# Mutating a minibinder against an SgcJ/EcaC family oxidoreductase

The target is an SgcJ/EcaC family oxidoreductase from Occultella kanbiaonis.

Target sequence: MSQTSHTNAEPDLAGLDEYFADLREAWASGDARRYADLFTQDATYVIFAGIASVGRDAIARDHEPVLTKWQRGTRMSMNVLERRVLAPGVVSVLTEGGIGKGARLPLDKLQTFTLVRTADGWRCAAFQNTKRNRLFVAMNARAMRKLKGRG

Starting binder sequence: NRKAKEMKLLIIDQQIQDSMIQIIMAIEFLEEMKEEDDDEDDLEEIREILSALIEELKELMKQYKEIEEELKDE

A model of the two together, with the target as the first chain:
Amino acid sequence: MSQTSHTNAEPDLAGLDEYFADLREAWASGDARRYADLFTQDATYVIFAGIASVGRDAIARDHEPVLTKWQRGTRMSMNVLERRVLAPGVVSVLTEGGIGKGARLPLDKLQTFTLVRTADGWRCAAFQNTKRNRLFVAMNARAMRKLKGRG
Amino acid sequence: NRKAKEMKLLIIDQQIQDSMIQIIMAIEFLEEMKEEDDDEDDLEEIREILSALIEELKELMKQYKEIEEELKDE
């Protein structure tokens, strides 16, 4: 056995950690086609600003200036928060992550990946990226505590 | 190219405005929490959020200036 896998049970999740490693490496490489190839041909890709790229070719085109110019040299941070098998070969993954440089990368986004298993491995069919609003979460939690305490 | 940089500046500008609004809201929220004698641990959580928002604003402003200077050099 040449590969190392951590001890979580995985029949429907085999190769998922490697997929996200490939995604991070593609981002760091600055190669928009390599990045877009990790998505299905008809994938949807929504960034936190509310702009959608539809289709692998659009994802590549829209990421070309991102990866070769203003985000050149950046790396992607990612922590997996939840994994849910929706059907054989279909997994929903909730992550937190971000893009940055240096030793401490941001984790200022929440992201949902819908991954599908293909003959060539996992590919993302739908990606949604949302910027965290920690203040709103804290304000809402306080409001809910006060409501329950009054009633 | 130039269009890509201009689009990035628009996105960063929106992020700056959002950060400034959240900073103001966090300050006002802290004042309300103090007036109502909220638990000190809860106050500290909001202070940490405020600090993070300020650091984000500083970084966004730095990024904005860097791209803006690149456009002038083109």
């Amino acid at each position: 056995m040449s590969q190392t896998s951590h001890t979580n049970a995985e029949p429907d999740l085999a190769g998922l950690d490697e997929y996200f490693a490939d995604l991070r490496e593609a981002w760091a490489s600055g190669d928009a086609r390599r990045y877009a190839d990790l998505f299905t041909q008809d994938a949807t890709y929504v960034i936190f600003a509310g702009i959608a790229s539809v289709g692998r070719d659009a994802i590549a085109r829209d990421h070309e200036p991102v990866l070769t110019k203003w985000q050149r040299g950046t790396r992607m941070s990612m922590n997996v928060l939840e994994r849910r098998v929706l059907a054989p070969g279909v997994v929903s993954v909730l992550t937190e992550g971000g893009i940055g440089k240096g030793a401490r990368l941001p984790l200022d986004k929440l992201q949902t990946f819908t991954l599908v298993r293909t003959a060539d491995g996992w590919r993302c069919a739908a990606f949604q990226n949302t910027k965290r609003n920690r203040l709103f979460v804290a304000m809402n939690a306080r409001a809910m505590r006060k409501l329950k305490g009054r009633g | 190219n130039r269009k890509a940089k201009e689009m990035k500046l628009l996105i960063i500008d929106q992020q700056i405005q959002d950060s400034m609004i959240q900073i103001i809201m966090a300050i006002e929220f802290l004042e309300e929490m103090k007036e109502e004698d909220d638990d000190e641990d809860d106050l500290e959580e909001i202070r940490e959020i405020l600090s993070a928002l300020i650091e984000e604003l500083k970084e966004l402003m730095k990024q904005y200036k860097e791209i803006e200077e690149e456009l002038k050099d083109e």

All structures and outcomes here are computed predictions, and none has been measured in an experiment.

## Methionine 7 to glycine

Is methionine 7 to glycine predicted to be deleterious to binding? Yes, it is deleterious relative to the parent, meaning the best design so far, here the starting binder. Met7, in the binder's first helix, has no lasting target contact, yet the variant cannot be placed reliably. Glycine's flexibility may destabilize the helix.

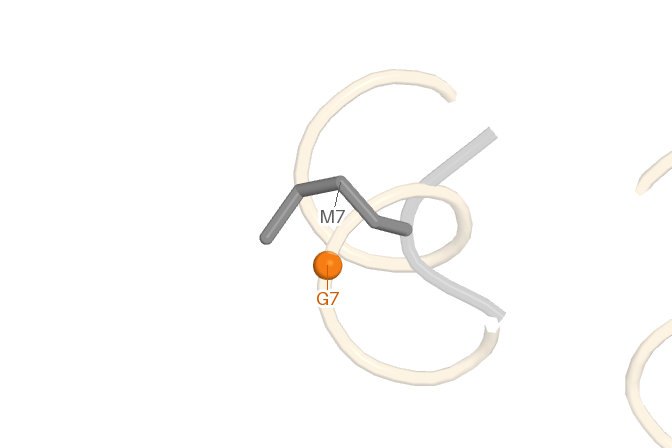
Methionine 7 to glycine has no target residue near enough to draw; close-ups show old side chains in gray, new ones in orange and target residues in blue. Here and below, any dashes link polar atoms that lie close in one sampled model; only those that persist from model to model count as bonds in the text.

## Glutamine 15 to glutamate, glutamate 32 to aspartate, glutamate 66 to aspartate

What do these mutations do to predicted binding? They impair it severely. In the parent's first helix, Gln15 rests against target Phe48 and Glu32 forms a salt bridge with target Arg142; Glu66, in the second helix, has no regular partner. The variant's placement is uncertain. Aspartate is shorter and less helix-friendly than glutamate, which may matter, but no mutation is isolated.

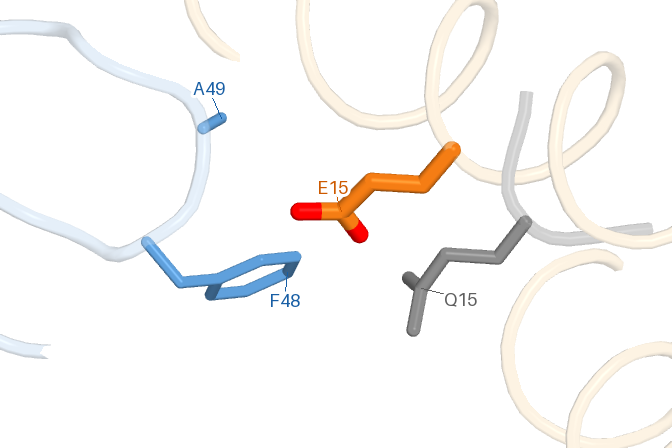
Glutamine 15 to glutamate, with target Phe48 and Ala49.

## Glutamine 15 to glutamate, aspartate 42 to leucine, glutamate 70 to aspartate

Does predicted binding get worse or better with this variant? Much worse, most likely, and no dependable complex emerges. Asp42, in the binder's second helix, pairs with target Arg145, which uncharged leucine cannot do. That loss may contribute, though binder position 15, beside target Phe48, and the noncontacting binder Glu70 change too.

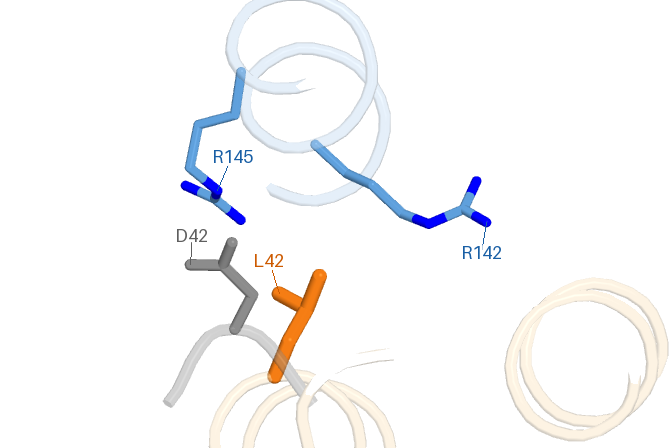
Aspartate 42 to leucine, with target Arg142 and Arg145.

## Glutamine 22 to leucine, aspartate 42 to tyrosine

True or false: this pair strengthens predicted binding. False; it gets weaker, and the binder's position becomes uncertain. The parent's Gln22, in the first helix, only grazes target Asn133 and Leu135. Tyrosine at binder position 42 removes the charge facing target Arg145, a plausible but unproven cause.

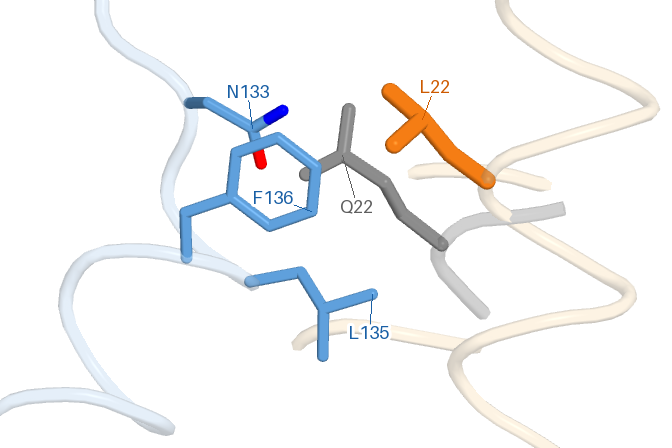
Glutamine 22 to leucine, with target Asn133, Leu135 and Phe136.

## Glutamine 15 to isoleucine

Is glutamine 15 to isoleucine deleterious to modelled binding? Yes. Isoleucine loses glutamine's contact with target Phe48, and a new hydrogen bond from binder Gln22 to target Asn133 does not compensate. A shorter, branched side chain may fit poorly here, even though it is hydrophobic like the neighboring ring.

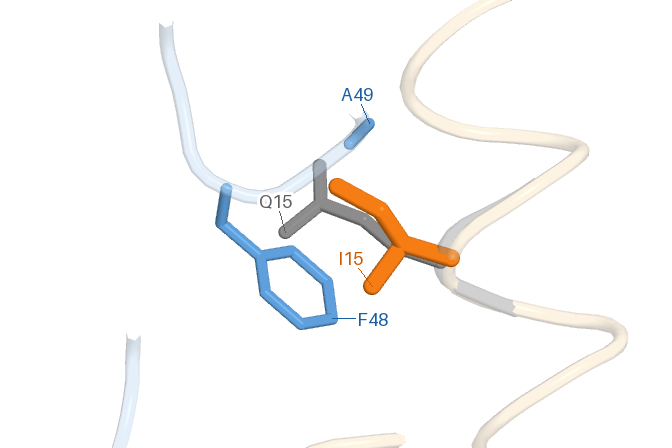
Glutamine 15 to isoleucine, with target Phe48 and Ala49 and the old binder laid onto the new pose.

## Methionine 33 to tyrosine

Can you explain what methionine 33 to tyrosine does to predicted binding? It impairs it. Met33, late in the binder's first helix, lies against target Arg142, whereas tyrosine finds no stable partner. Binder Glu36 also loses its salt bridges to target Arg142 and Lys146, while binder Gln22, Met25 and Asp42 gain contacts. The rigid ring probably fits beside the arginine less well than flexible methionine.

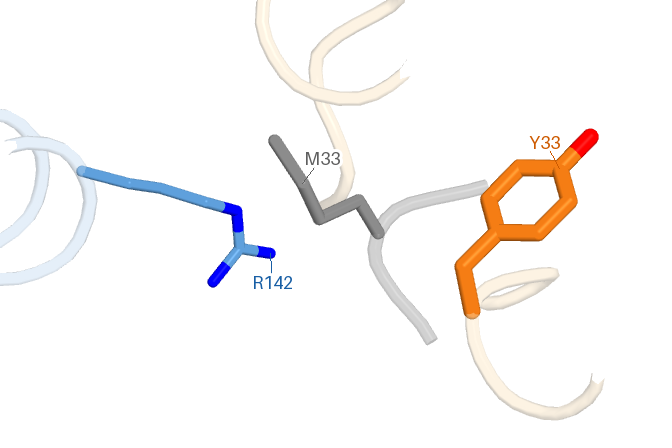
Methionine 33 to tyrosine, with target Arg142.

## Glutamine 15 to glutamate, glutamate 32 to aspartate, aspartate 42 to leucine

Is binding expected to get worse or better with these three together? Far worse, with no trustworthy placement. Besides altering target Phe48's neighbor, the variant shortens the acid that reaches target Arg142 and removes the one paired with target Arg145. Disturbing both salt bridges could explain the drop, though the effects cannot be separated.

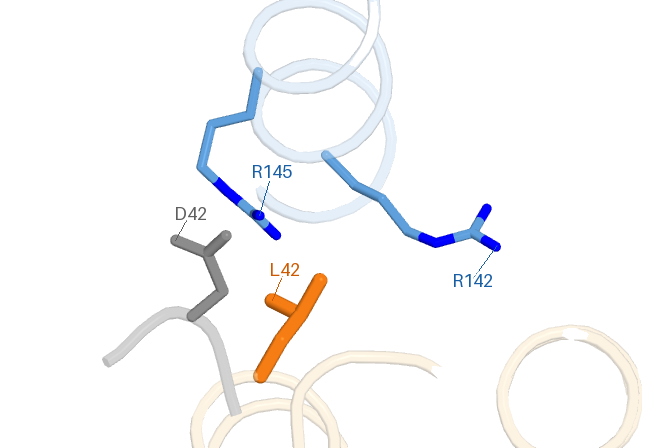
Aspartate 42 to leucine, with target Arg142 and Arg145.

## Glutamine 15 to asparagine, glutamate 36 to serine

True or false: these mutations strengthen modelled binding. False; it weakens, and no clear binding arrangement is found. In the binder, Asn15 has less reach toward target Phe48 than glutamine, and Ser36 cannot form glutamate's salt bridges with target Arg142 and Lys146. This variant does not show which matters.

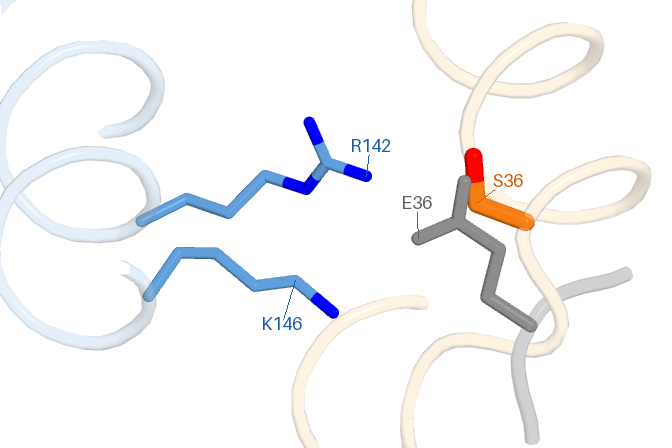
Glutamate 36 to serine, with target Arg142 and Lys146.

## Lysine 8 to phenylalanine, isoleucine 67 to arginine

Is this pair deleterious to predicted binding? No, it is about neutral, and the parent stays. Phe8, in the binder's first helix, sits against target Trp70 as lysine does. Arg67, in the second, brushes that ring as lightly as isoleucine. Binder Met7 gains contact with target Ile51, without evident benefit.

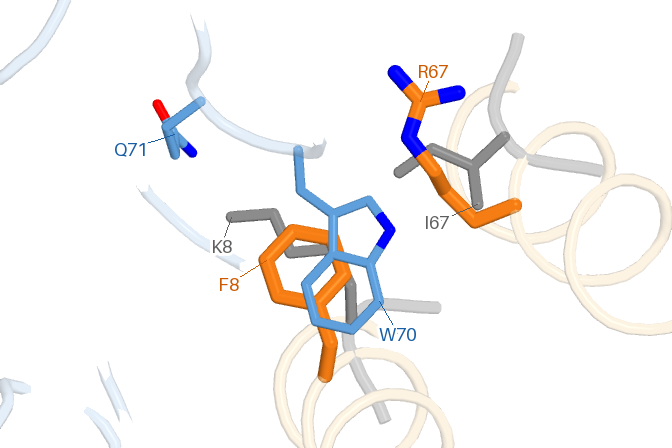
Lysine 8 to phenylalanine and isoleucine 67 to arginine, with target Trp70 and Gln71.

## Glutamate 36 to glycine

What does glutamate 36 to glycine do to computed binding? It leaves it essentially unchanged and is not kept. The salt bridges to target Arg142 and Lys146 disappear, but neighboring binder Asp37 takes up Lys146. Nearby acids can apparently cover for Glu36, and a helix end may tolerate glycine. This shifts suspicion for the earlier serine-containing variant toward its Asn15.

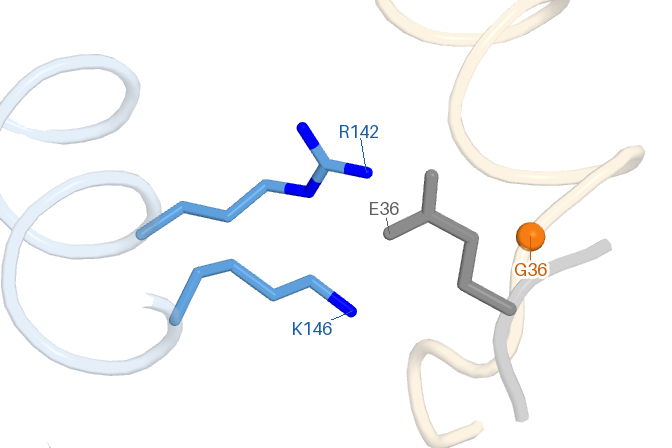
Glutamate 36 to glycine, with target Arg142 and Lys146.

## Glutamine 15 to tyrosine

Does predicted binding get worse or better with glutamine 15 to tyrosine? Worse, most likely. Although aromatic rings can stack, tyrosine fails to keep glutamine's contact with target Phe48. Together with the isoleucine result, this suggests that the site prefers a slender, flexible side chain.

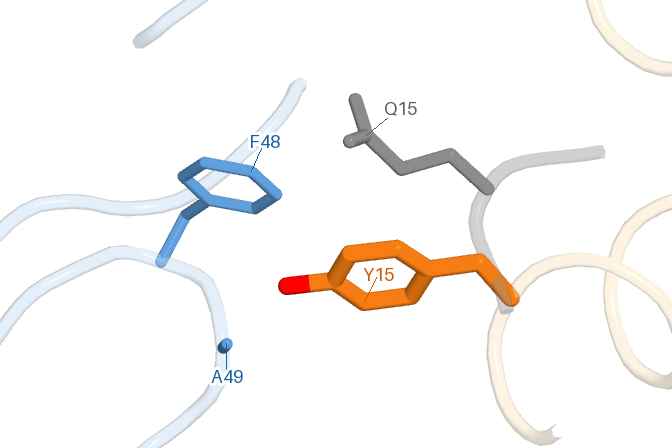
Glutamine 15 to tyrosine, with target Phe48 and Ala49.

## Lysine 8 to tyrosine, glutamine 15 to glutamate, leucine 71 to isoleucine

True or false: this combination strengthens predicted binding. True, it improves, and the variant becomes the parent. Binder Tyr8 maintains the contact with target Trp70. Binder Glu15, shaped like glutamine, stays against target Phe48 and adds a salt bridge to target Lys131. Like leucine, binder Ile71 makes no persistent contact. The new charge pair may help, but the credit is collective. Glu15's earlier setbacks probably owe more to the accompanying mutations.

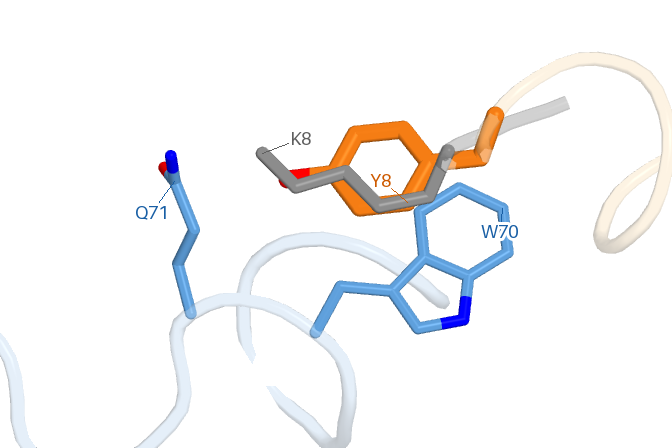
Lysine 8 to tyrosine, with target Trp70 and Gln71.

## Lysine 5 to aspartate

Is lysine 5 to aspartate deleterious to modelled binding? No; it is advantageous and joins the parent. Lys5, early in the binder's first helix, leans on target Trp70. Aspartate keeps that contact, hydrogen-bonds to Trp70 and forms a salt bridge with target Lys69, while binder Ile11 gains contact with target Ala49. Reversing the charge probably turns repulsion from Lys69 into attraction.

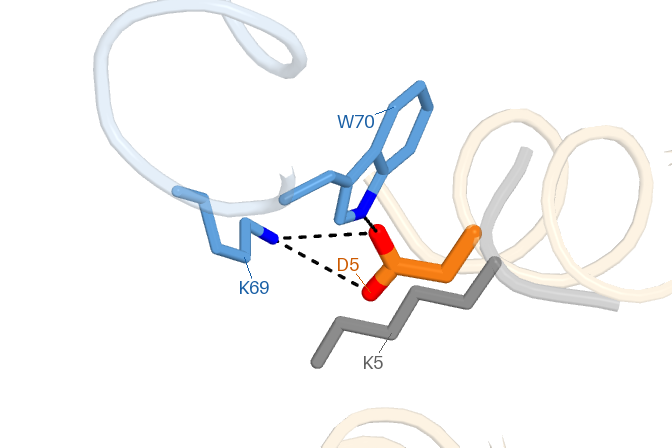
Lysine 5 to aspartate, with target Lys69 and Trp70.

## Glutamate 32 to tryptophan

Can you explain what glutamate 32 to tryptophan does to predicted binding? It impairs it. The salt bridge with target Arg142 gives way to a glancing contact. Binder Glu36 also loses its bridge to target Lys146, and binder Asp38 no longer nestles against Arg142. This basic patch seems better served by an acid than by a bulky ring.

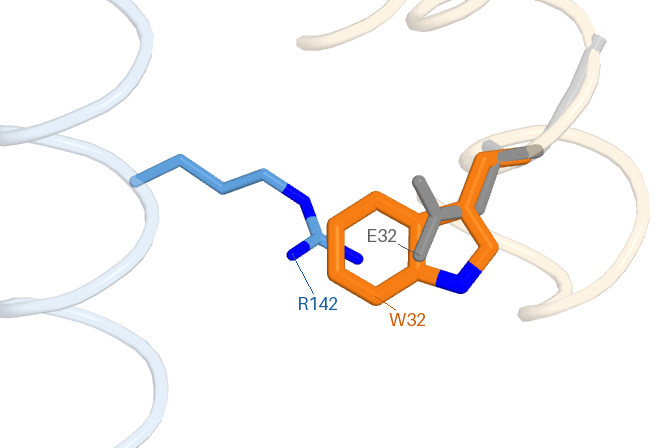
Glutamate 32 to tryptophan, with target Arg142 and the old binder laid onto the new pose.

## Alanine 4 to arginine, tyrosine 8 to phenylalanine, isoleucine 11 to leucine

Is binding expected to get worse or better with this variant? Most likely neither, so the parent stays. Binder Arg4 retains alanine's contact with target Trp70, reaches Pro65 and hydrogen-bonds to the backbone of Arg61. Binder Phe8 stays on Trp70 but lacks the hydroxyl that the parent's tyrosine bonds to target Gln71. Binder Leu11 keeps target Ala49 but loses Ile51. Gains and losses may cancel.

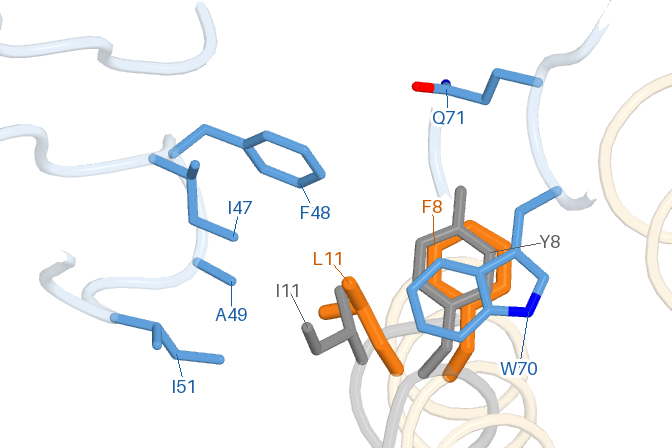
Isoleucine 11 to leucine and tyrosine 8 to phenylalanine, with target residues including Ala49, Ile51, Trp70 and Gln71.

## Isoleucine 49 to methionine

True or false: isoleucine 49 to methionine strengthens computed binding. False; it gets weaker. Ile49, in the binder's second helix, fits against target Arg134 and Leu135, whereas methionine keeps only Arg134. Binder Phe29 gains target Ala138, but that does not compensate. A compact, branched side chain probably meets Leu135 better.

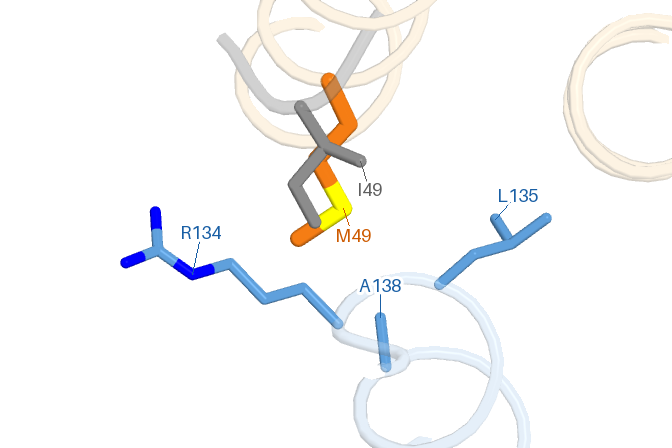
Isoleucine 49 to methionine, with target Arg134, Leu135 and Ala138.

## Tyrosine 8 to phenylalanine, isoleucine 49 to valine, isoleucine 67 to tryptophan

Are these mutations deleterious to predicted binding? Yes. Binder Phe8 gives up the hydrogen bond to target Gln71, Val49 keeps isoleucine's partners, and Trp67 extends from target Trp70 to Lys69. Elsewhere, binder Glu32 loses its bridge to target Arg142, Ile11 leaves target Ile51, and Met25 trades target Met139 for Phe136. Binder Asp42 gains Arg142, but Glu15 approaches the like-charged target Asp108. The cost may lie in this wider rearrangement, which cannot be traced to one mutation.

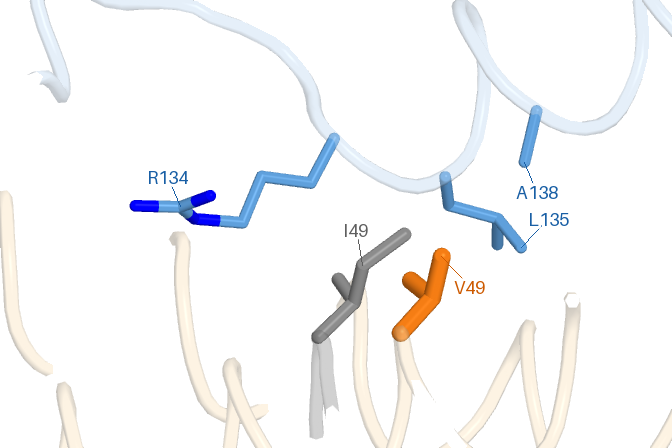
Isoleucine 49 to valine, with target Arg134, Leu135 and Ala138.

## Glutamine 22 to leucine, isoleucine 67 to leucine

What does this pair do to modelled binding? It enhances it, and both mutations pass into the parent. The contacts do not explain why: binder Leu22 still only skims target Asn133 and Leu135, Leu67 still rests on target Trp70, and Ile11 loses target Ile51. Leucine's strong helix preference may help. The earlier setback involving Leu22 now points more toward its companion, Tyr42.

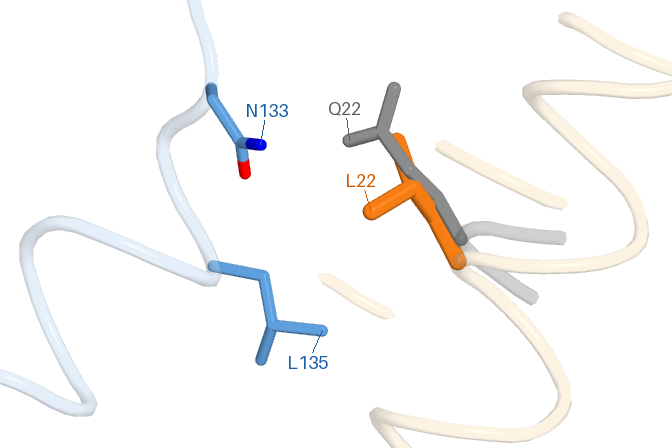
Glutamine 22 to leucine, with target Asn133 and Leu135.

## Isoleucine 46 to tyrosine

Does predicted binding get worse or better with isoleucine 46 to tyrosine? Far worse, most likely. Ile46, in the binder's second helix, hardly reaches target Ala138. Tyrosine presses against target Leu135, Ala138 and Met139 and hydrogen-bonds to the backbone of Ala138 and Met139. However, binder Glu32 loses its bridge to target Arg142, Asp38 loses its close fit against that arginine, and Glu15 nears target Asp108. The ring may act as a wedge, gaining local contacts while displacing others.

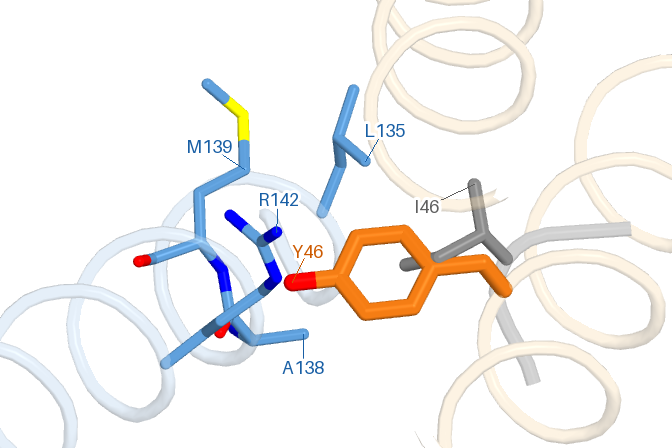
Isoleucine 46 to tyrosine, with target Leu135, Ala138, Met139 and Arg142.

## What this target wants from a binder

The best design carries lysine 5 to aspartate, lysine 8 to tyrosine, glutamine 15 to glutamate, glutamine 22 to leucine, isoleucine 67 to leucine and leucine 71 to isoleucine. It is predicted to bind far better than the starting binder, with a confidently modelled interface.

Final binder sequence: NRKADEMYLLIIDQEIQDSMILIIMAIEFLEEMKEEDDDEDDLEEIREILSALIEELKELMKQYKELEEEIKDE

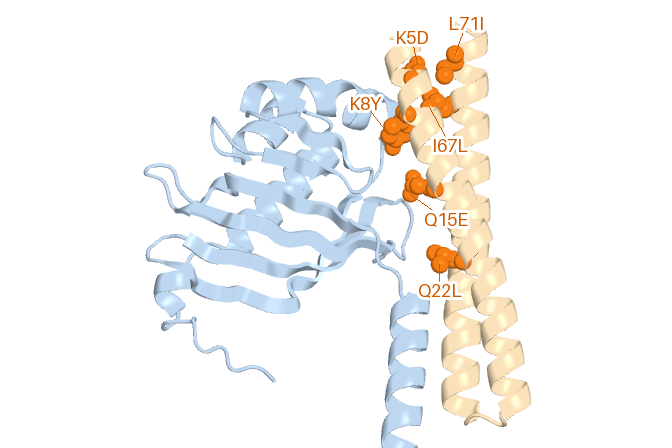
The final complex, with the target in pale blue, the binder in pale orange and side chains that differ from the start as orange spheres.

The predictions favor acids facing the target's basic residues. Binder Glu32, Glu36 and Asp38 gather around target Arg142 and Lys146, with Glu36 dispensable, while Asp42 pairs with target Arg145. Binder Asp5 and Glu74 engage target Lys69. Binder Glu56 bridges to target Lys131, although it also lies near the like-charged Asp108.

The models also favor well-fitted nonpolar contacts. Binder Ala4, Tyr8 and Leu67 surround target Trp70, with tyrosine's hydroxyl bonding to Gln71, and binder Ile11 meets target Ala49. Binder Met25, Ala26, Phe29, Met33 and a branched Ile49 cover the target helix running from Arg134 to Arg142. Binder position 15 suits a slender polar side chain such as glutamate, whose contact with target Phe48 persists in the final model while its bridge to Lys131 does not.

The predictions disfavor glycine at binder position 7, isoleucine or tyrosine at 15, methionine at 49, and large rings at 32, 33 or 46. Every variant lacking Asp42 also fares worse, though always alongside other mutations. Added contacts are not enough to improve predicted binding when they unsettle the charge pairs around target Arg142.